The target is a transglutaminase-like domain-containing protein from Archaea.

Target sequence: MNLRTLWSAVARWTPWVFVAPRRYVGRGTKWGTFDFESWTERYEWREDEWNGWFDVARTPGETVEAETGDCEDYALVAASWALARGRTPVGLGFCFTSRLPVPRHAIAYDRDRVYSSGEVREESVDAFLDRTEYTWALRRRLA

Starting binder: MDIELFLRLIAIEAALSRETRRSRKSGKASPEELKALRAALSAVQEIIYEMQKSDDDDARSADQ

Predicted structure:
Amino acid sequence: MNLRTLWSAVARWTPWVFVAPRRYVGRGTKWGTFDFESWTERYEWREDEWNGWFDVARTPGETVEAETGDCEDYALVAASWALARGRTPVGLGFCFTSRLPVPRHAIAYDRDRVYSSGEVREESVDAFLDRTEYTWALRRRLA
Amino acid sequence: MDIELFLRLIAIEAALSRETRRSRKSGKASPEELKALRAALSAVQEIIYEMQKSDDDDARSADQ
């Protein structure tokens, strides 16, 4: 069985977001005028629903409308907004707790902020890792 | 995209990320050593970014 043929209908599977993240962020001027700060206060994080490599991301628009999602869903919305605001470099971070390549968390970052499951802080990814249980990360720059 | 090269670069990124974190937390690495590790990690991340961007640009050109 050809994995590509099987997964062609599941275009938002997490390994695809990791390999080609630019295809999964929102586009258009609405993301620059989107009231992210108000929205993120309403956002409800569901941490126990993210399955790492075996998860499927919602579109940023679906996540905005639902006001809830897992860490990857939030990161895609935050990155979409940060890109539209010109806060480059903007990227996604996949965070790990061990040497095993199984991510436990997903974040967005920009030039001076980290966006994590409803929380926005002016810090580096290294500072974020220092204060959390995540020991290292892989980064996928978007711009 | 050269998938084999991409996967090798991701493995290097992971190793550099873990080593940079370990060295910083040990307190034994000199500022020069930490700077070199961070520069190497950044360089690998930039190469990966350029590969992804180039692949997207090629796909976009084919659509025109």

All structures and outcomes described here were computed with a structural model, so they are plausible predictions that no experiment has checked.

The first design combined A14G, R18A and Y49F, and it scored below the parent sequence. On the binder's first helix, A14 and R18 had both rested against the target's W136. Alanine at 18 kept that contact and removed a positive charge near target R99, but glycine at 14 only grazed the tryptophan. On the second helix, F49 still lay against target R141 but no longer reached A143. Thinner packing and glycine's poor helix propensity could explain the decline, though no substitution was tested alone.

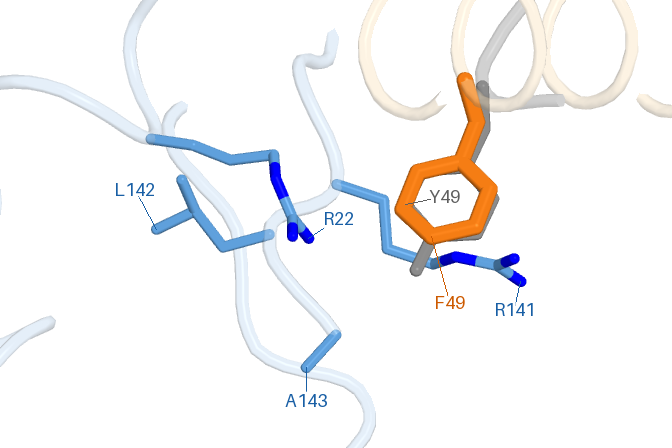
Y49F beside target R141, L142 and A143, with the old side chain in gray, the new one in orange and target residues in blue. Each close-up shows one of several predicted models, with close polar atoms joined by dashes; the text goes by what most predictions agree on, which may be fewer bonds.

With E13P, K25L and R60L, the design scored far below the parent sequence, and the binder could not be placed reliably. Binder E13 had gripped a target strand, packing against L138, hydrogen bonding to the backbone of R139 and pairing with R140. Proline cannot make those polar interactions and tends to break a helix. It was the likeliest cause, since binder K25 had no lasting contact and R60 merely sat near the like charge of target R27.

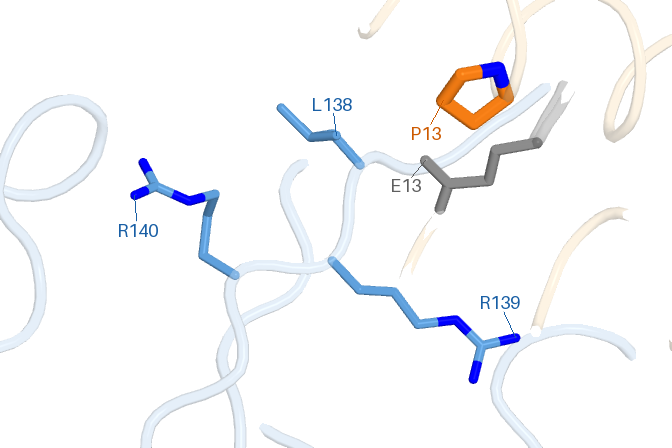
E13P with target L138, R139 and R140.

R21N with Y49K also fell far below the parent sequence, leaving no dependable model of the complex. Binder R21, on the first helix, had formed salt bridges with target D126 and D130, hydrogen bonded to the backbone of D126 and T135, and lain against L129 and W136. Asparagine is probably too short to span that site, and it has no charge. Y49K, meanwhile, put a positive charge where an aromatic ring had met target R141. Either change could have been damaging.

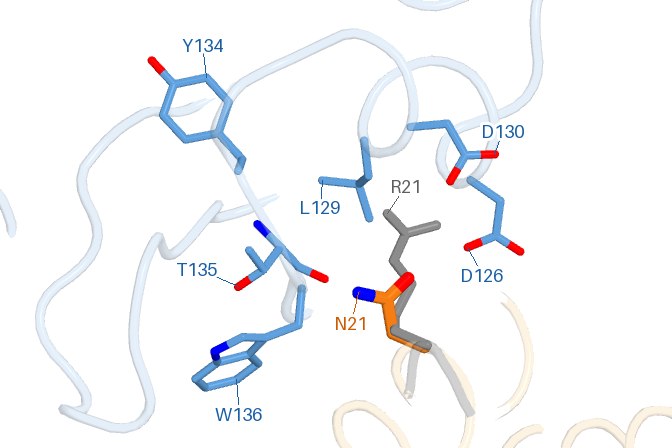
R21N, overlaid on the parent's pose, among target D126, L129, D130, T135 and W136.

The next design carried S17N, E46D and Y49E and scored far below the parent sequence. Its placement was uncertain, so only the old contacts offered clues. Binder S17 had hydrogen bonded to the backbone of target A137, while E46 and Y49 had engaged target R141 through a salt bridge and packing, respectively. The substitutions may have disturbed the reach of the polar contacts, and an extra acid evidently did not rescue a design that had also lost the ring.

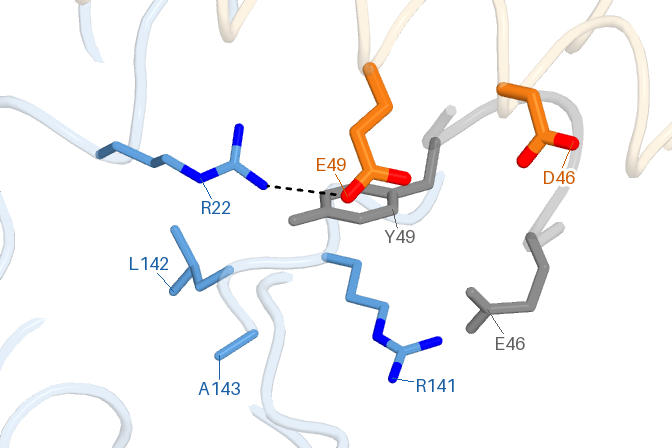
Y49E and E46D with target R22, R141, L142 and A143.

I3L, R18I and S42E together scored about level with the parent sequence and were not kept. Binder I18 packed against target W136 without placing a positive charge beside R99. Binder L3 only brushed target V19, and E42 found no steady partner. New packing appeared against target W7 and A11, but binder S17 and R21 came away from W136, and binder R8 approached the like charge of target R4. These gains and losses may have cancelled.

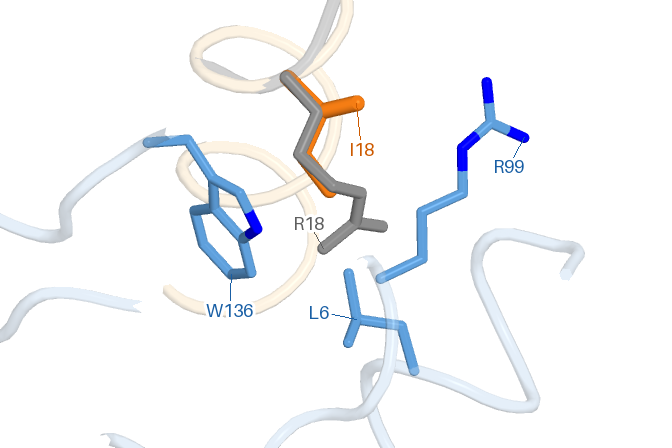
R18I near target R99 and W136, with the old binder superposed on the new pose.

A design with R18K, R21K and E46V scored far below the parent sequence and gave no trustworthy pose. Both lysines preserved charge, but lysine lacks the flat guanidinium group that probably let binder R21 engage acids and backbone together. Valine at 46 also removed the acid that had paired with target R141. The individual costs could not be separated.

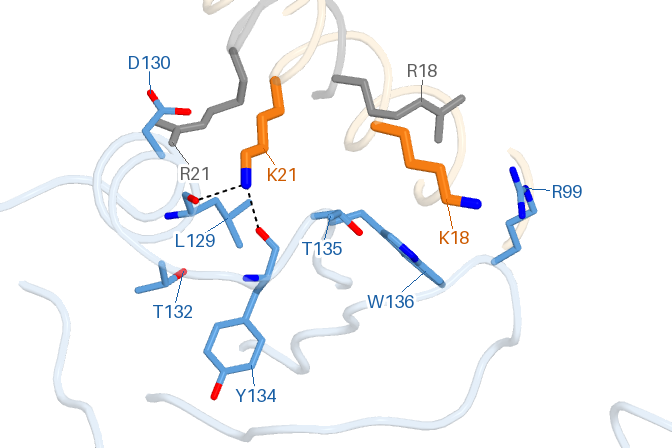
R21K and R18K with target R99, L129, D130, T135 and W136.

R24K and A59Y lifted the design above the parent sequence. Binder R24 had paired with target D130 alone, whereas K24 bridged both D126 and D130 and packed against D126. Near the end of the second helix, A59 had hardly reached target R23, and the larger tyrosine now lay against it. Both changes made chemical sense, one fitting an acidic patch and the other offering a ring to an arginine, and either may have supplied the gain. This design became the parent sequence.

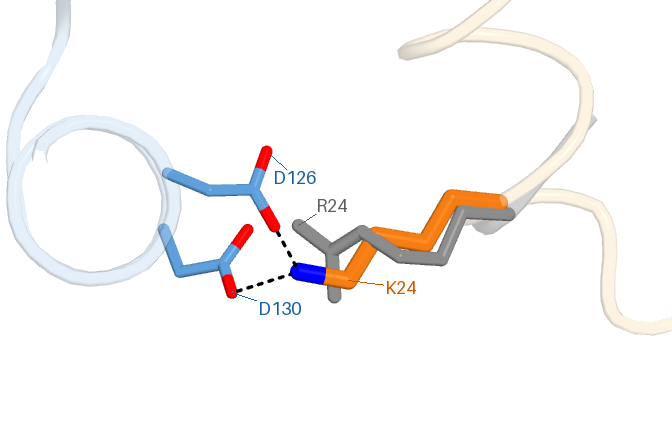
R24K with target D126 and D130.

K24S with Q52E scored about the same as this new parent sequence, which stayed in place. Serine gave up the salt bridges to target D126 and D130. Binder Q52 had hydrogen bonded to the backbone of target F18 and V19; glutamate instead lay along target A20, P21 and R22 and paired with R22. Binder D56 lost its own salt bridges to target R22 and R23. The new contacts may have offset the losses, making this an alternative arrangement with no evident advantage.

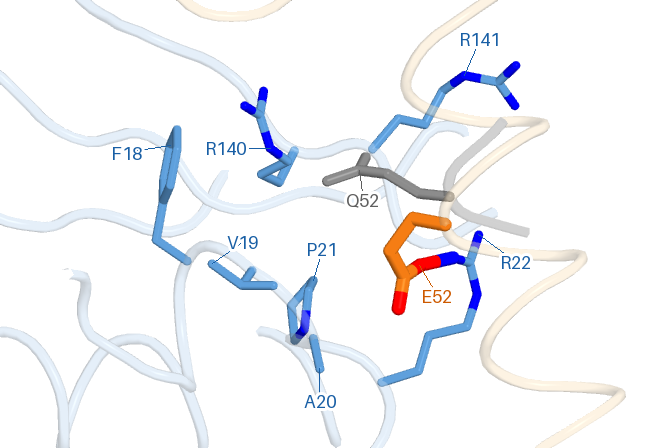
Q52E beside target F18, V19, A20, P21 and R22.

The pair E13D and S17I scored far below the parent sequence, with no convincing placement of the binder. Both positions had hydrogen bonded to the same stretch of target backbone, E13 at R139 and S17 at A137. Aspartate keeps the charge but is a methylene shorter, and isoleucine has no hydroxyl, so the design may have lost its hold on that strand at both positions.

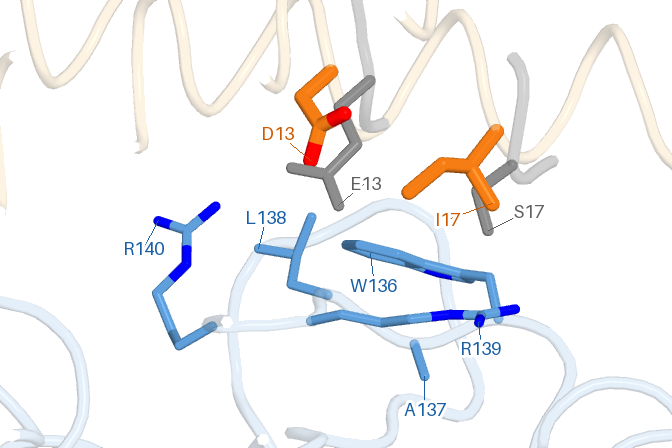
E13D and S17I along target W136 to R140.

Combining R21K, Q45Y and D56V put the design far below the parent sequence. The binder shifted, and K21 hydrogen bonded to the backbone of target L129, T132 and Y134 without the arginine's salt bridges to D126 and D130. Binder V56 touched target V19 in place of pairing with R22 and R23. Y45 gained packing and a hydrogen bond with target R139, but the loss of charge pairs on both helices probably outweighed that.

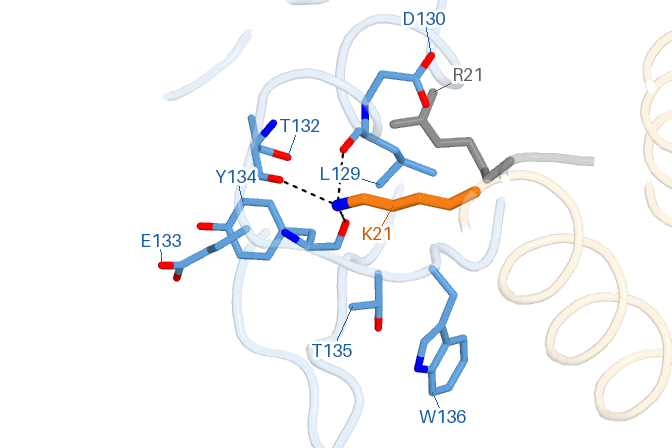
R21K among target L129, D130, T132, Y134 and T135.

K24V, K53F and R60L gave a design that scored below the parent sequence. Binder F53 settled against target R22, and L60 removed the like charge near target R27, but valine at 24 made no lasting contact with the acidic patch. The pose also moved, costing the hydrogen bonds from binder R21 to target T135 and from Q52 to target F18 and V19. Since an earlier design had lost K24 and held level, the lysine's absence may not have been the whole explanation.

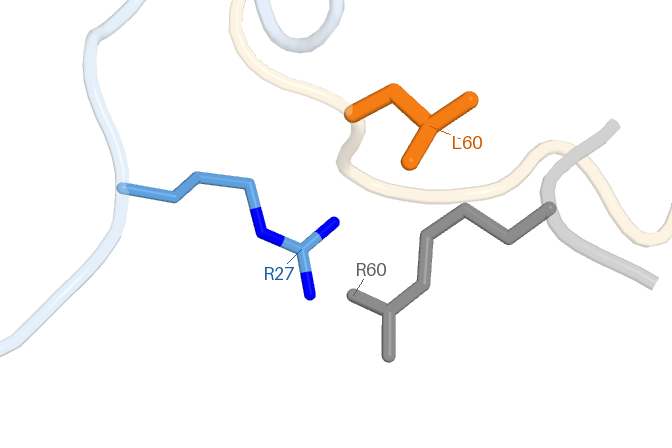
R60L and target R27, with the old binder superposed on the new pose.

The design with L7F, I10T and R18I scored above the parent sequence. Binder L7 had made no steady contact, whereas phenylalanine reached target A11, R12 and V19. T10 kept the packing against target F18 and added a hydrogen bond to R140, suiting a spot that is part hydrophobic and part polar. I18 again covered target W136 without the repulsion from R99. Elsewhere, binder F6 gained contact with target F18, while D56 lost its pairing with R23. R18I had already appeared in a level design, which hinted that positions 7 and 10 mattered more, without proving it. All three substitutions were carried into the parent sequence.

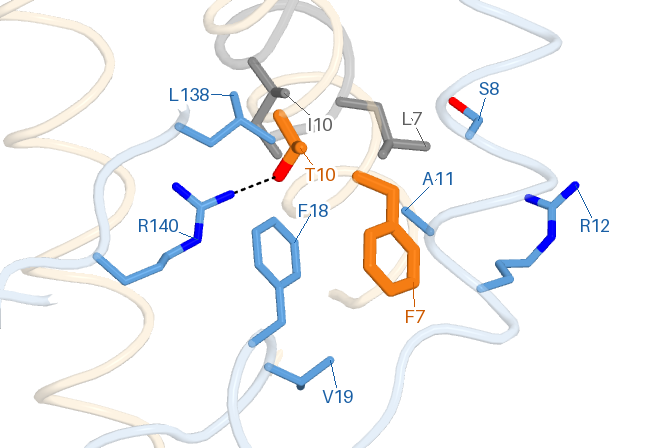
I10T and L7F with target A11, R12, F18, V19 and R140.

F6Y and S17Y scored on a par with the parent sequence and were not retained. Binder Y6 kept its ring against target F18 and V19 and added hydrogen bonds to the F18 backbone and R140. Y17 exchanged the serine's backbone bond for hydrogen bonds to target D126 and R139, with packing across L129, W136, A137 and R139. However, binder R21 and K24 both lost their salt bridges to D126. Position 17 thus had room for a large ring, but perhaps at its neighbours' expense.

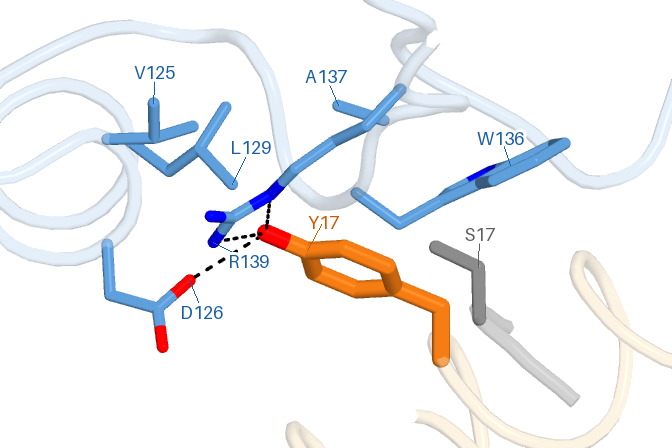
S17Y among target D126, L129, W136, A137 and R139.

Making F6Y, E13Q and R22A in the binder sent the design far below the parent sequence. Q13 lacked the salt bridge to target R140 and bonded to the backbone of A137 instead of R139. The first helix seemed to slide along the strand, as binder S17 moved from target A137 to T135 and T10 left F18 and R140 for W136. Y6 was left with only a glancing contact, and binder position 22 had no steady partner before or after.

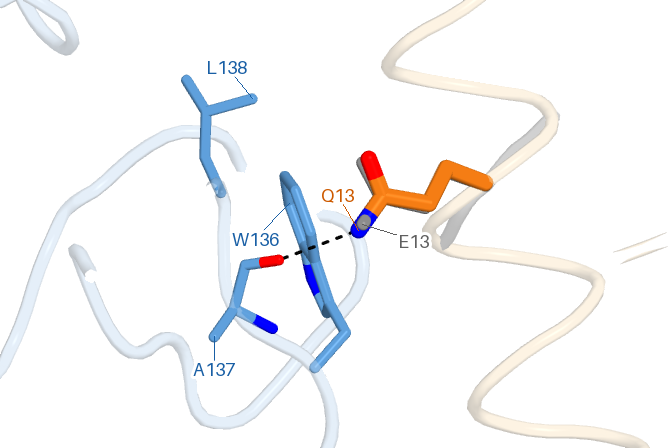
E13Q with target W136, A137 and L138, with the old binder superposed on the new pose.

F6Y and E13Q without R22A likewise scored far below the parent sequence, so the alanine was not needed for the drop. Here binder Y6 engaged target V19, and Q13 stayed against target L138 but made neither the R139 backbone bond nor the R140 salt bridge. Binder S17 and R21 also lost their backbone bonds to target A137 and D126, respectively. Because F6Y had been tolerated alongside S17Y, the missing charge at 13 was the most plausible cause, glutamine being otherwise so similar to glutamate.

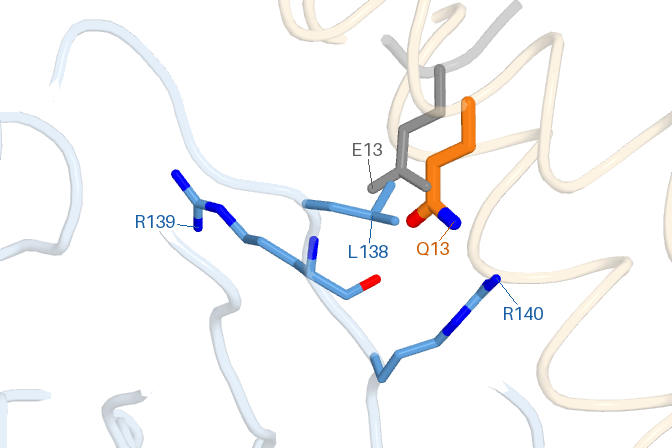
E13Q beside target L138, R139 and R140.

Q45E with K53I scored neither clearly above nor below the parent sequence, and neither substitution was kept. Binder E45 still packed against target R139 and added a salt bridge to it, while I53 made fuller contact with target R22 than the lysine had. Both looked favorable, and the contacts did not explain the lack of gain.

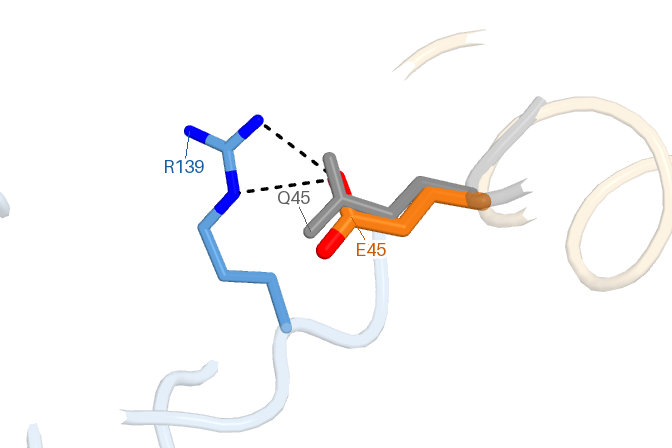
Q45E with target R139.

The best design overall carried L7F, I10T, R18I, R24K and A59Y. It scored above the starting binder, and its interface was predicted with confidence.

Final binder: MDIELFFRLTAIEAALSIETRRSKKSGKASPEELKALRAALSAVQEIIYEMQKSDDDDYRSADQ

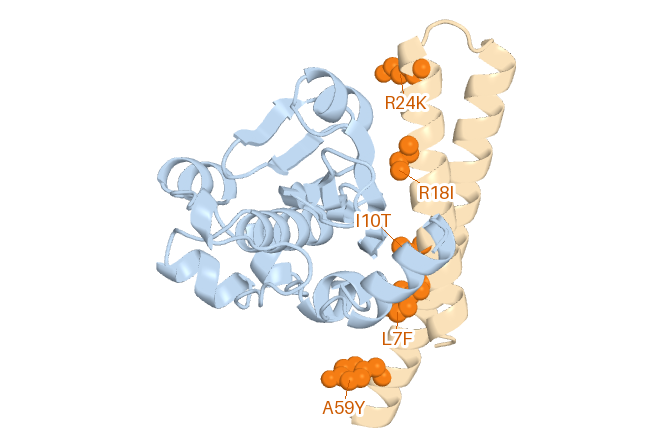
The whole final complex, with the target in pale blue, the binder in pale orange and the side chains changed by L7F, I10T, R18I, R24K and A59Y as orange spheres.

The predictions favor a binder whose first helix presents glutamate at 13, for target R140 and the R139 backbone, and arginine at 21, for target D126, D130 and the nearby backbone. Every design that changed either scored far below its parent, even with similar side chains, although other substitutions were always present. Around these, the best-scoring combination has an aromatic ring at 7 against target A11, R12 and V19, threonine at 10 between F18 and R140, alanine at 14 and isoleucine at 18 against W136, and lysine at 24 by the acidic patch. Position 17 appears to suit a hydroxyl-bearing side chain, serine or tyrosine.

On the second helix, the predictions favor acids and aromatic rings facing the target's arginines: binder E46 and Y49 at R141, and D55, D56 and Y59 at R22 and R23. They argue against glycine or proline on the first helix's contact face, against shortening or neutralizing residues 13 and 21, and against trading salt bridges for hydrophobic side chains. Extra contacts did not always improve predicted binding, particularly when existing ones were lost alongside them.